# Reading an Interface One Substitution at a Time

The target is a DNA-binding transcriptional regulator of the XRE family, from Myroides. The binder is a 92-residue minibinder built largely from helices. Structures and outcomes alike are computed predictions; nothing here has been tested at the bench.

Target sequence: MSVVSKIKRYREARNFTQNYMAEQLDISQNTYSKIESGTIKLTVDRLEQISDLLNVPIEDILSSSDDQHFNFHNSTIEKFYGYIENIQEDNKELLNTTIQILNEQINYLRKENENLIAIISKNNRD

Starting binder sequence: SLASVSPRQYEEYQLEFARLKGADVVAEDPDISEAEVQEALGPSPELAEIFRQALEAALAGDLTELRRAGWAYKRALRRRVRERRRERRRRQ

Structure prediction before any mutation:
């Protein structure tokens, strides 16, 4: 059974009209009819939205489906989330490295200051 | 948190989100052109607020809320396309 045939079956089981689905998806009824007929291609994002609207797990819509073209790695939401995660992790690594370098410089300067103070103190006793 | 994001990063995230959701609209709606989406992606308080919610969700790891914000963003974007089409018709 195709993905679009499962969508139609779930919609009918809930007594939802095509017009209701179209309104909830903010598209024309003509466009929605083309989705169910397979005339236009579904994005992963729209399939996720339909899954939410029908309250059916997306894996149930895809299970035993002949349509194996859907790949969750192509979800724009997951792409955006991954983009943010990578940048935030890189920023944390850069900050930690910078802190380590600054701490090493602070420790070096503290040791030099201690040495200079010791030299000054020795000279004053003399 | 959102407070830890620099203004430059915020803009970069905003542009990437707009690019991704704009691409979804073009792929999903054969009657909507890339030019129409780019015009509708111009400054908009509504789109900016939806993006802010999306970014907060992403930083919190809340993919459910992020998806919901993404769908709301597409809805607002399509609405702006329709509004601009109506404005052009009234002026002609």
């Amino acid at each position: 059974m195709s993905v679009v045939s499962k969508i139609k079956r779930y919609r009918e089981a809930r007594n939802f009209t095509q017009n209701y689905m179209a309104e909830q998806l903010d598209i024309s009824q003509n466009t929605y009819s083309k989705i169910e007929s397979g005339t236009i291609k579904l994005t992963v994002d729209r399939l996720e939205q339909i899954s939410d609207l029908l309250n059916v797990p997306i894996e149930d819509i895809l299970s035993s489906s002949d349509d194996q073209h859907f790949n969750f790695h192509n979800s724009t939401i997951e792409k955006f989330y991954g983009y943010i995660e990578n940048i935030q992790e890189d920023n944390k690594e850069l900050l930690n490295t910078t802190i380590q370098i600054l701490n090493e410089q602070i420790n070096y300067l503290r040791k030099e200051n201690e040495n200079l103070i010791a030299i000054i103190s020795k000279n004053n006793r003399d | 948190s959102l407070a830890s994001v620099s203004p430059r990063q915020y803009e970069e995230y905003q542009l990437e989100f707009a690019r991704l959701k704009g691409a979804d609209v073009v792929a999903e709606d054969p009657d909507i052109s890339e030019a129409e989406v780019q015009e509708a992606l111009g400054p908009s308080p509504e789109l900016a607020e939806i993006f802010r919610q999306a970014l907060e969700a992403a930083l919190a790891g809340d993919l459910t809320e992020l998806r919901r914000a993404g769908w709301a963003y597409k809805r607002a974007l399509r609405r702006r396309v329709r509004e601009r089409r109506r404005e052009r018709r009234r002026r002609q």

How does the starting design sit? The binder's helix 1 runs along a target helix, with Tyr13, Glu16, Phe17 and Leu20 lying against a surface that includes the target's Phe80, Tyr83 and Ile84. Further along, Lys21 pairs with the target's Asp45, while Glu28 and Asp29 pair with its Arg46. Helix 3 adds Phe51, Leu55 and Leu59. Helix 4 brings Leu63 and Leu66 to the target's Tyr81, Trp71 to its Glu48, Gln49 and Asp52, and several basic residues to its acidic ones.

Each variant below starts from the best design so far. A variant predicted to bind better becomes the new best; otherwise its substitutions are dropped. Try answering each question before reading on.

## 1. Leu59Tyr

Is the binder predicted to bind better after Leu59Tyr, or not?

Result: Not. It is predicted to be far worse, and Leu59 stays.

Leu59, on helix 3, rests against the target's Gln88. With tyrosine there, the prediction no longer settles on a trustworthy arrangement, so Tyr59's contacts cannot be read. Tyrosine is larger and carries a polar hydroxyl, and the space that suits leucine may not accommodate it.

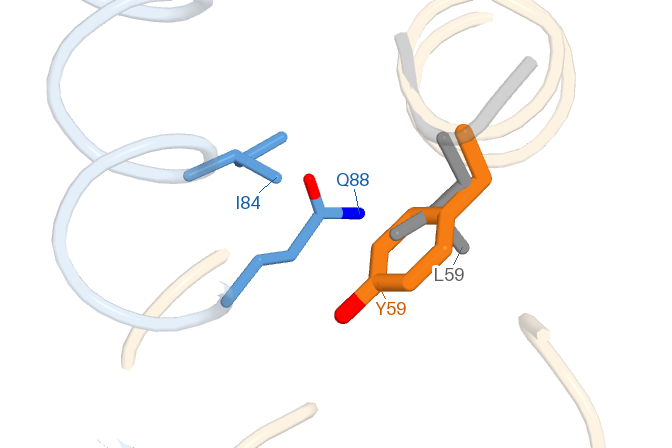
Close-up of Leu59Tyr near the target's Ile84 and Gln88, with the old side chain gray, the new one orange and the target's residues blue. Dashes in these pictures mark polar contacts in a single prediction; some don't hold up in repeat predictions, and the text doesn't count them.

## 2. Leu20Gln

Does the Leu20Gln variant bind the target less well than the best design so far?

Result: Yes, far less well, according to the prediction. Leu20 is kept.

Leu20 sits on helix 1 and packs against the target's Thr76, Lys79 and Phe80. The glutamine variant has no reliable placement on the target. Glutamine is similar in length but polar, so a likely cost is the loss of a greasy contact, especially with Phe80.

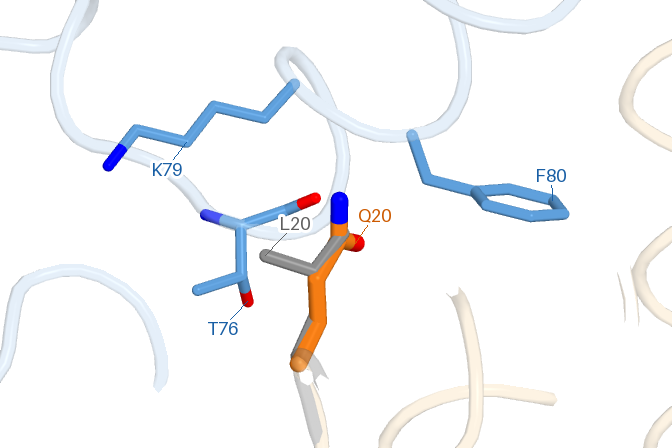
Close-up of Leu20Gln, laid onto the earlier design's pose, with the target's Thr76, Lys79 and Phe80.

## 3. Asp29Asn + Leu63Ile

Say whether Asp29Asn + Leu63Ile hurts or helps the binder's predicted binding to the target.

Result: Hurts, and by a large margin in the prediction. Neither substitution is carried forward.

Asp29, in a loop, forms a salt bridge with the target's Arg46. Leu63, on helix 4, packs against the target's Tyr81. No dependable pose remains to show what replaces either contact. Asparagine has no charge to offer Arg46, which may contribute, but the two substitutions came together and the blame cannot be divided.

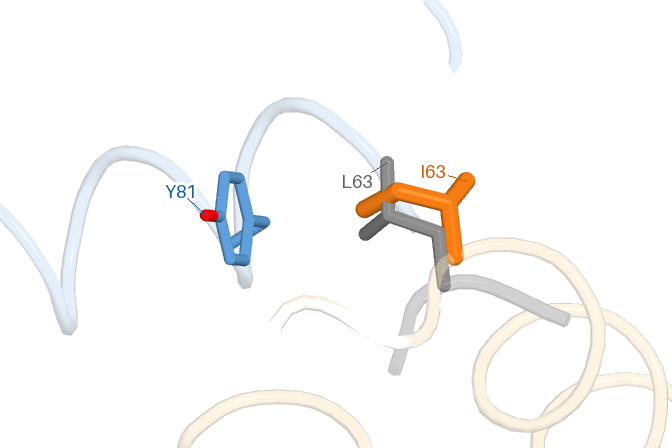
Close-up of Leu63Ile with the target's Tyr81.

## 4. Ala58Phe

Does Ala58Phe make this a weaker binder of the target?

Result: Yes, far weaker, by prediction. Ala58 remains.

Ala58 is on helix 3, where it only grazes the target's Phe80 and Tyr81. A bigger aromatic side chain might seem a way to turn that light touch into a real contact. Instead, confidence in the whole arrangement is lost. The likely problem is size: a small residue fits here, and phenylalanine is much bulkier.

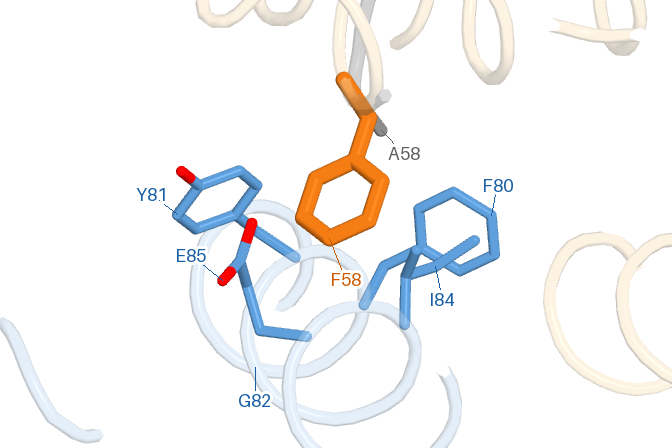
Close-up of Ala58Phe, laid onto the earlier design's pose, with the target's Phe80, Tyr81, Gly82, Ile84 and Glu85.

## 5. Phe17Leu + Leu20Glu

Does the Phe17Leu + Leu20Glu variant gain or lose affinity for the target compared with the best design so far?

Result: It loses affinity, with a large predicted drop. Phe17 and Leu20 both stay.

Both residues are on helix 1 and both pack against the target's Phe80; Leu20 also reaches Thr76 and Lys79. The variant yields no believable pose. Glutamate puts a charge where leucine made a greasy contact, a plausible cost that agrees with the glutamine result. What Phe17Leu adds to the damage cannot be told from this pair.

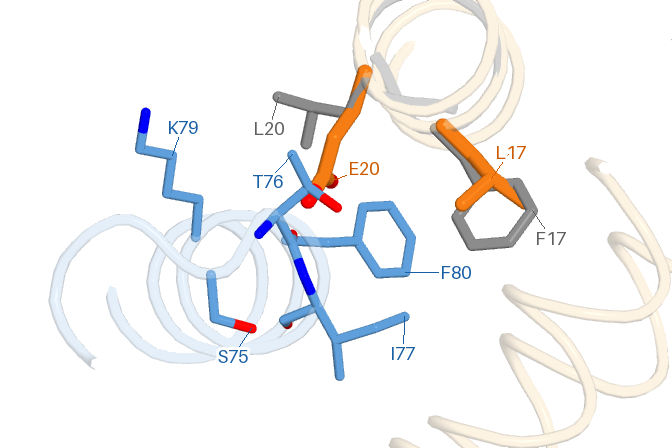
Close-up of Phe17Leu and Leu20Glu, laid onto the earlier design's pose, with the target's Ser75, Thr76, Ile77, Lys79 and Phe80.

## 6. Gln9Arg + Ala58Ser

Worried that Gln9Arg + Ala58Ser might wreck binding? Should you be?

Result: Yes, binding is predicted to worsen, plainly though not drastically. Both substitutions are dropped.

Gln9, in the loop before helix 1, lightly touches the target's Ile87, Gln88 and Asn91; Arg9 instead packs against Ile87. On helix 3, Ser58 keeps Ala58's faint touch on Phe80 and Tyr81 and adds one on Ile84. On paper little is lost, so these contacts do not explain the decline, nor do they show which substitution causes it.

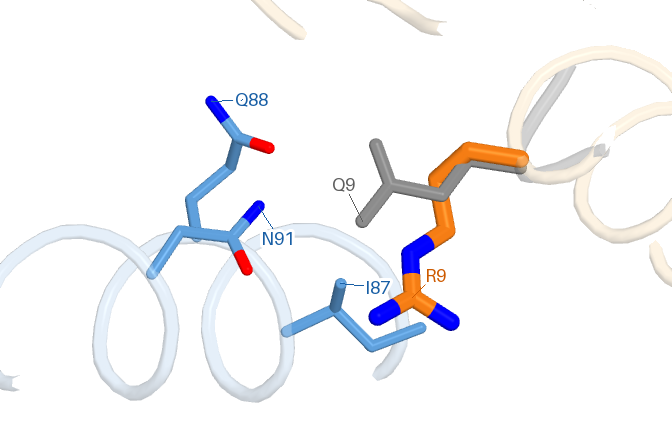
Close-up of Gln9Arg with the target's Ile87, Gln88 and Asn91.

## 7. Glu28Gln

Is predicted binding better after Glu28Gln, or not?

Result: Not. It is far worse in the prediction, so Glu28 stays.

Glu28 lies on helix 1 and is busy. It forms a salt bridge with the target's Arg46, hydrogen-bonds to Thr43, packs against both, and makes a backbone hydrogen bond to Arg46. It does all this despite sitting near the like-charged Asp45. Glutamine is nearly the same size but neutral, and its variant has no clear pose. The missing negative charge opposite Arg46 is the likeliest reason.

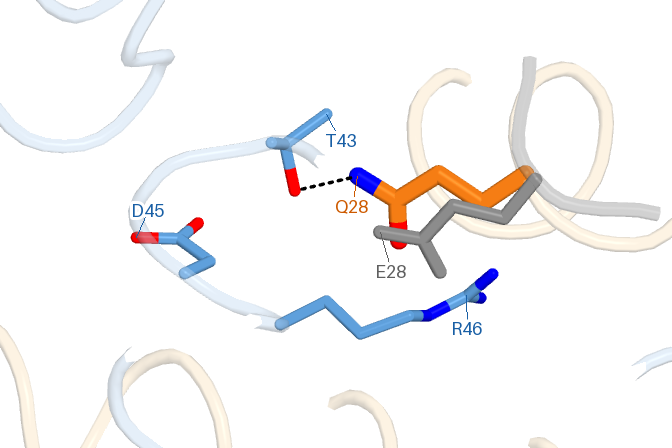
Close-up of Glu28Gln with the target's Thr43, Asp45 and Arg46.

## 8. Glu12Leu + Leu20Asn

Does the Glu12Leu + Leu20Asn variant bind less well than the best design so far?

Result: Yes, much less well, as predicted. Glu12 and Leu20 are retained.

Glu12, near the start of helix 1, has only slight contact with the target's Tyr83. Leu20 has the fuller contact with Thr76, Lys79 and Phe80. Again the variant cannot be placed with confidence. Asparagine is both shorter and more polar than leucine, which fits the pattern at position 20, but the part played by Glu12Leu remains unknown.

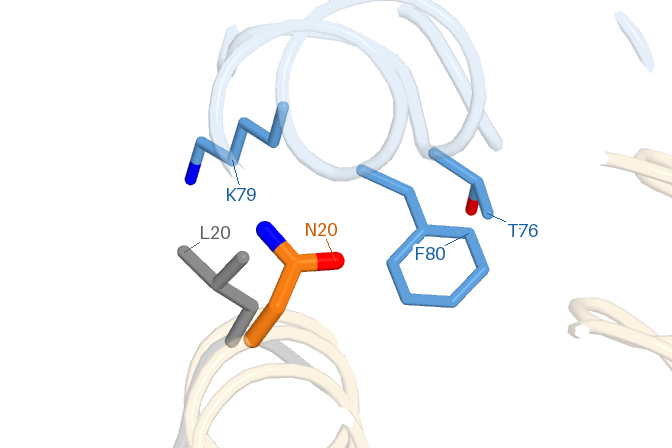
Close-up of Leu20Asn with the target's Thr76, Lys79 and Phe80.

## 9. Leu20Val

Say whether Leu20Val hurts or helps the binder's predicted binding to the target.

Result: Hurts, plainly, but less severely than the polar and charged replacements in the prediction. Leucine keeps its place.

This time the pose is readable. Val20 still packs against the target's Thr76 but no longer against Lys79 or Phe80. Elsewhere, Glu16 gains contact with Phe80, while Phe51 loses its contact with Phe80 and Leu59 loses Gln88. Valine is greasy but smaller, so it probably cannot cover the same surface.

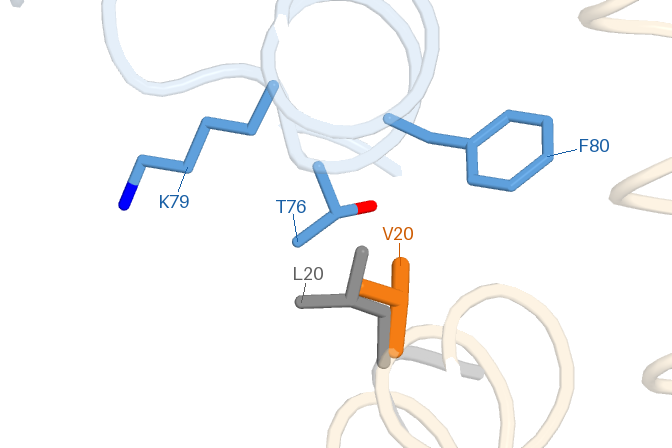
Close-up of Leu20Val with the target's Thr76, Lys79 and Phe80.

## 10. Leu20Lys

Does Leu20Lys make this a weaker binder of the target?

Result: Yes, far weaker, the prediction says. Leu20 stays once more.

Lysine is long enough to reach, but it carries a positive charge into a site that includes the target's Lys79. No firm pose emerges, so its actual contacts are unknown. Since neutral glutamine also fares badly here, repulsion from Lys79 need not be the whole story; replacing a greasy side chain with a polar one is the explanation common to both.

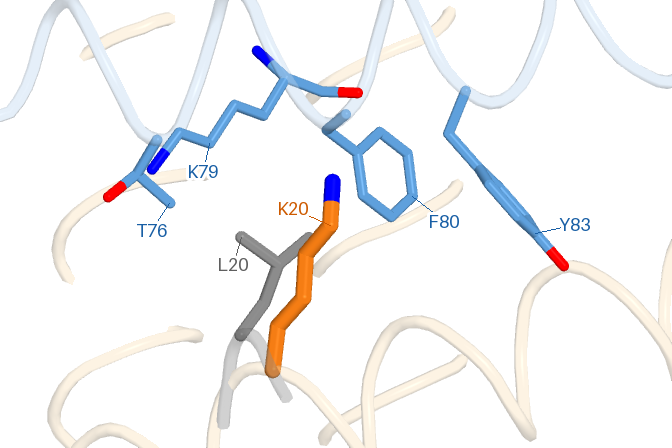
Close-up of Leu20Lys with the target's Thr76, Lys79, Phe80 and Tyr83.

## 11. Glu12Asp + Arg78His

Does the Glu12Asp + Arg78His variant gain or lose affinity for the target compared with the best design so far?

Result: It loses affinity, and the predicted loss is large. Neither substitution is kept.

Asp12 touches the target's Tyr83 as lightly as Glu12 did. On helix 4, Arg78 sits near the like-charged Arg46 of the target, whereas His78 packs against Asp26 and Ile27. Other contacts appear too: Pro30 with Ile40, and Arg75 with Leu25. Against these, Glu28 loses its backbone hydrogen bond to Arg46, and Lys74 comes close to Arg46, like charge near like charge. That may hurt, but the contacts do not fully account for so large a drop.

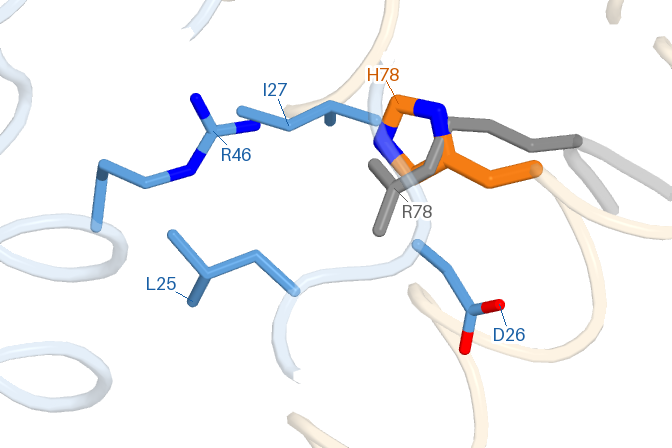
Close-up of Arg78His with the target's Leu25, Asp26, Ile27 and Arg46.

## 12. Glu16Val + Lys21Met

Worried that Glu16Val + Lys21Met might wreck binding? Should you be?

Result: Yes, binding is predicted to worsen greatly. Glu16 and Lys21 are kept.

Both positions are on helix 1. Val16 still packs against the target's Tyr83, as Glu16 did. Lys21, however, had a salt bridge with Asp45 and a hydrogen bond to Thr76; Met21 packs against Ile77 instead. The binder also shifts: Tyr13 loses Phe80 and Asp24 moves away from Asp45, while Glu12 gains a hydrogen bond to Tyr83, Phe17 reaches Ile77 and Glu28 reaches His73. Uncharged methionine cannot pair with Asp45, a plausible part of the loss, though the pair of substitutions is not separated here.

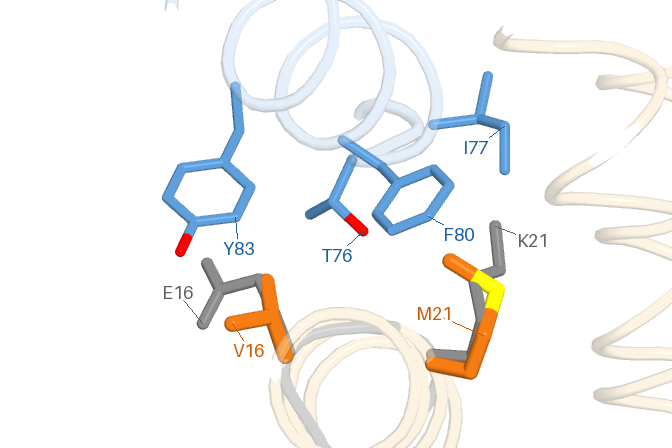
Close-up of Glu16Val and Lys21Met, with the old binder laid onto the new pose, and the target's Thr76, Ile77, Phe80 and Tyr83.

## 13. Glu28Asn

Is predicted binding better after Glu28Asn, or not?

Result: Not. It is far worse by prediction, and Glu28 holds its position.

Asparagine is neutral, like the glutamine tried earlier, and also shorter. The outcome matches: a large decline and no settled pose. Because glutamine keeps the length and still fails, the lost charge opposite the target's Arg46 remains the simplest shared explanation.

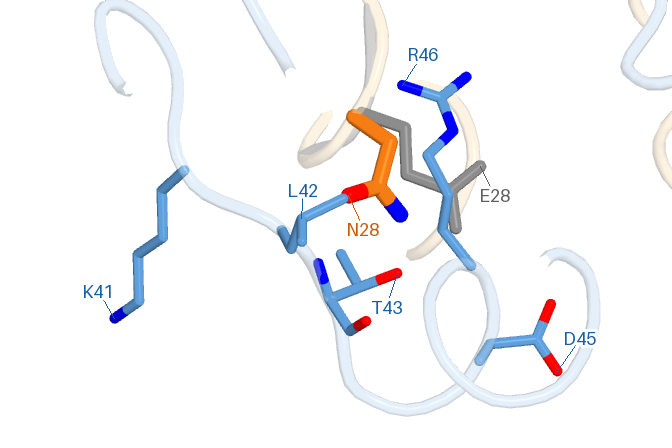
Close-up of Glu28Asn, laid onto the earlier design's pose, with the target's Lys41, Leu42, Thr43, Asp45 and Arg46.

## 14. Leu59Ile

Does the Leu59Ile variant bind less well than the best design so far?

Result: Yes, plainly less well in the prediction. Leu59 is retained.

Isoleucine has the same atoms as leucine in a different branching pattern. Even so, Ile59 keeps no lasting contact with the target, where Leu59 packed against Gln88. Greasiness is unchanged, so side-chain shape probably matters at this spot.

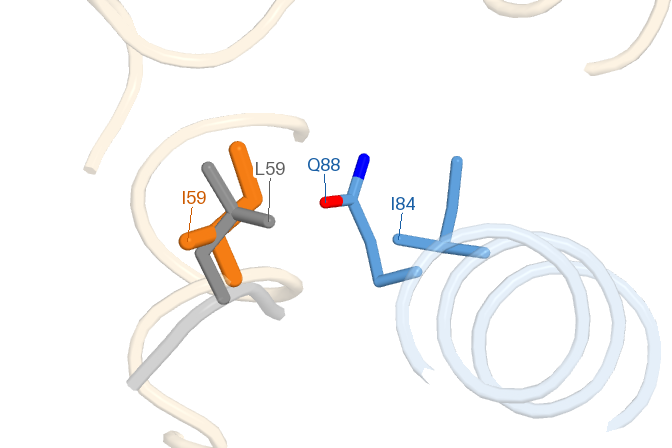
Close-up of Leu59Ile with the target's Ile84 and Gln88.

## 15. Trp71Glu

Say whether Trp71Glu hurts or helps the binder's predicted binding to the target.

Result: Hurts, severely, in the prediction. Trp71 stays.

Trp71, on helix 4, spreads over the target's Glu48, Gln49 and Asp52. Glutamate gives up that broad aromatic surface and places a negative charge near two acidic residues. Repulsion is a reasonable inference, though without a credible pose it cannot be seen directly.

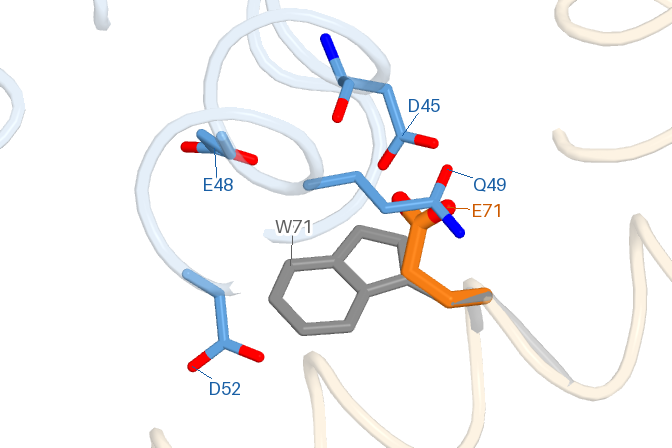
Close-up of Trp71Glu, laid onto the earlier design's pose, with the target's Asp45, Glu48, Gln49 and Asp52.

## 16. Tyr13Ala + Gly61Ala

Does Tyr13Ala + Gly61Ala make this a weaker binder of the target?

Result: No, a stronger one, by a plain predicted margin. Both substitutions are carried forward.

Tyr13, on helix 1, packed against the target's Phe80, Tyr83, Ile84 and Ile87 and hydrogen-bonded to Gln88. Ala13 gives most of that up, only brushing Phe80, Tyr83 and Ile84. In the loop before helix 4, Ala61 now packs against Tyr81, which Gly61 hardly met. The segment before helix 1 also engages Asn91, through Ser4's backbone and through Gln9, which packs against Ile87 as well. The smaller side chain at 13 may let that segment come closer, but credit cannot be split between the two substitutions.

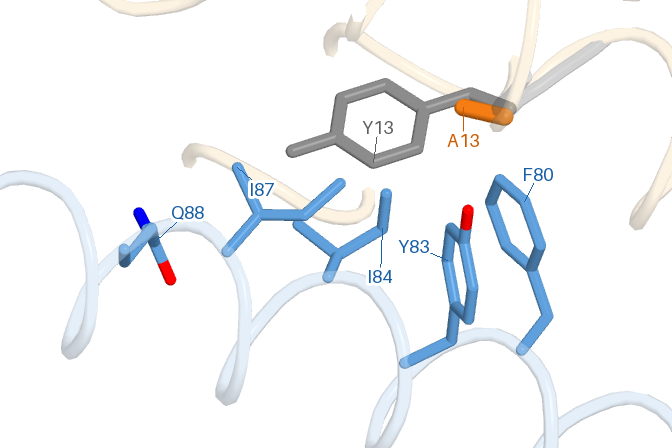
Close-up of Tyr13Ala with the target's Phe80, Tyr83, Ile84, Ile87 and Gln88.

## 17. Ala13Glu + Arg78Glu

Does the Ala13Glu + Arg78Glu variant gain or lose affinity for the target compared with the best design so far, which now has Ala13 and Ala61?

Result: It loses affinity, with a large predicted decline. Ala13 and Arg78 stay.

Ala13 lies near the target's Phe80, Tyr83 and Ile84, a poor setting for glutamate's charge. Arg78 lies near the target's Arg46, so reversing its charge might look attractive. The combination nevertheless gives no trustworthy pose. The charge at 13 is a possible culprit, but the pair does not reveal which substitution does the harm.

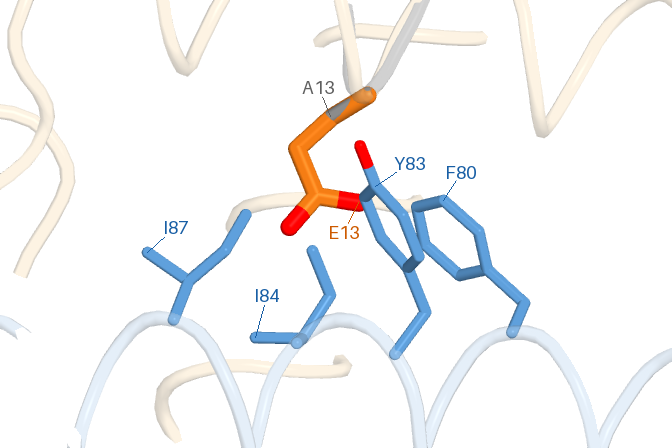
Close-up of Ala13Glu, laid onto the earlier design's pose, with the target's Phe80, Tyr83, Ile84 and Ile87.

## 18. Glu12Pro

Worried that Glu12Pro might wreck binding? Should you be?

Result: No, it is predicted to enhance it, plainly. Pro12 joins Ala13 and Ala61 in the best design so far.

Pro12 touches the target's Tyr83 no more than Glu12 did, so the change shows up elsewhere. The preceding segment gives up its contacts with Asn91 and Ile87 and finds new ones: Pro7 packs against Tyr108, Arg8 forms a salt bridge with Glu112, and Gln9 makes a backbone hydrogen bond to Gln105. Proline restricts the backbone, which may favor this new path.

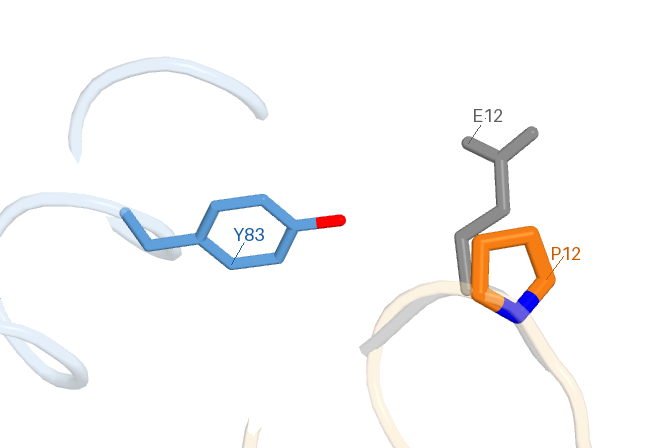
Close-up of Glu12Pro, with the old binder laid onto the new pose, and the target's Tyr83.

## 19. Lys21Leu

Is predicted binding better after Lys21Leu, or not?

Result: Not. It is far worse in the prediction, and Lys21 stays.

Leu21 packs against the target's Thr76 but loses the salt bridge with Asp45 and the hydrogen bond to Thr76. The segment before helix 1 moves as well, trading its contacts with Tyr108, Glu112 and Gln105 for Gln9 on Leu94 and Tyr10 on Thr98 and Ile101. A greasy side chain cannot answer Asp45's charge, the likely reason here and one consistent with the methionine variant.

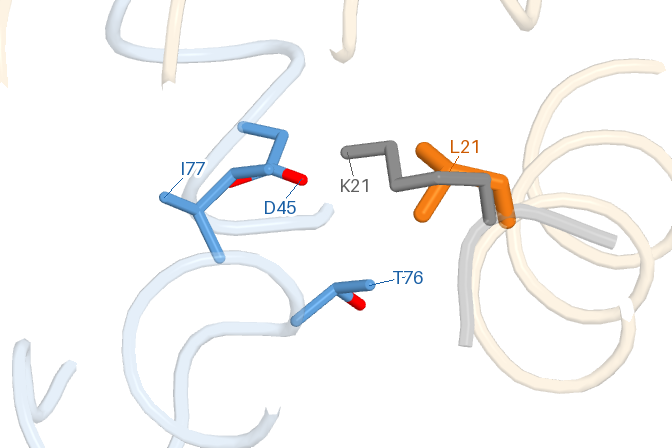
Close-up of Lys21Leu with the target's Asp45, Thr76 and Ile77.

## The final design

The overall best is the design carrying Glu12Pro, Tyr13Ala and Gly61Ala. It is predicted to bind far better than the starting design, and its modelled interface is confident.

Final binder sequence: SLASVSPRQYEPAQLEFARLKGADVVAEDPDISEAEVQEALGPSPELAEIFRQALEAALAADLTELRRAGWAYKRALRRRVRERRRERRRRQ

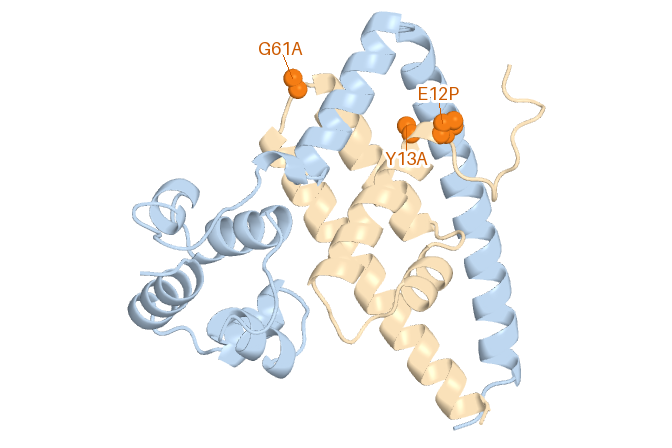
The whole final complex, with the target pale blue, the binder pale orange, and the side chains that differ from the start shown as orange spheres.

## What this target wants from a binder

The predictions favor a greasy core flanked by well-matched charges. At position 20, facing the target's Thr76, Lys79 and Phe80, they favor leucine: valine is too small to keep all three contacts, and every polar or charged replacement fares far worse. Position 59 also favors leucine, since both isoleucine and tyrosine weaken predicted binding. Position 58 appears to want something small; phenylalanine is strongly disfavored, while serine was tried only alongside another change.

Charges need partners. A negative residue at 28 suits the target's Arg46, and neutral look-alikes do not replace it. A positive residue at 21 suits Asp45; leucine alone fails there, and methionine fails in company. At 71, the predictions favor tryptophan over glutamate beside the target's Glu48 and Asp52.

The segment before helix 1 rewards attention. Proline at 12 is favored, accompanied by new contacts with the target's Gln105, Tyr108 and Glu112. Alanine at 13 and at 61 helps as a pair, with the individual shares unknown. In the final model, Leu2 and Val5 also rest on the target's Ile101, and helix 3 reaches farther along the target, with Glu49 pairing with Arg110.

What to avoid, then, is polarity or charge in the greasy core, bulk where the fit is tight, and the loss of a charge that already has a partner. Arg78 deserves caution: both variants that changed it fared far worse, but each also carried another substitution. A large contact is not always worth keeping, either, since the pair that removed Tyr13 improved the prediction.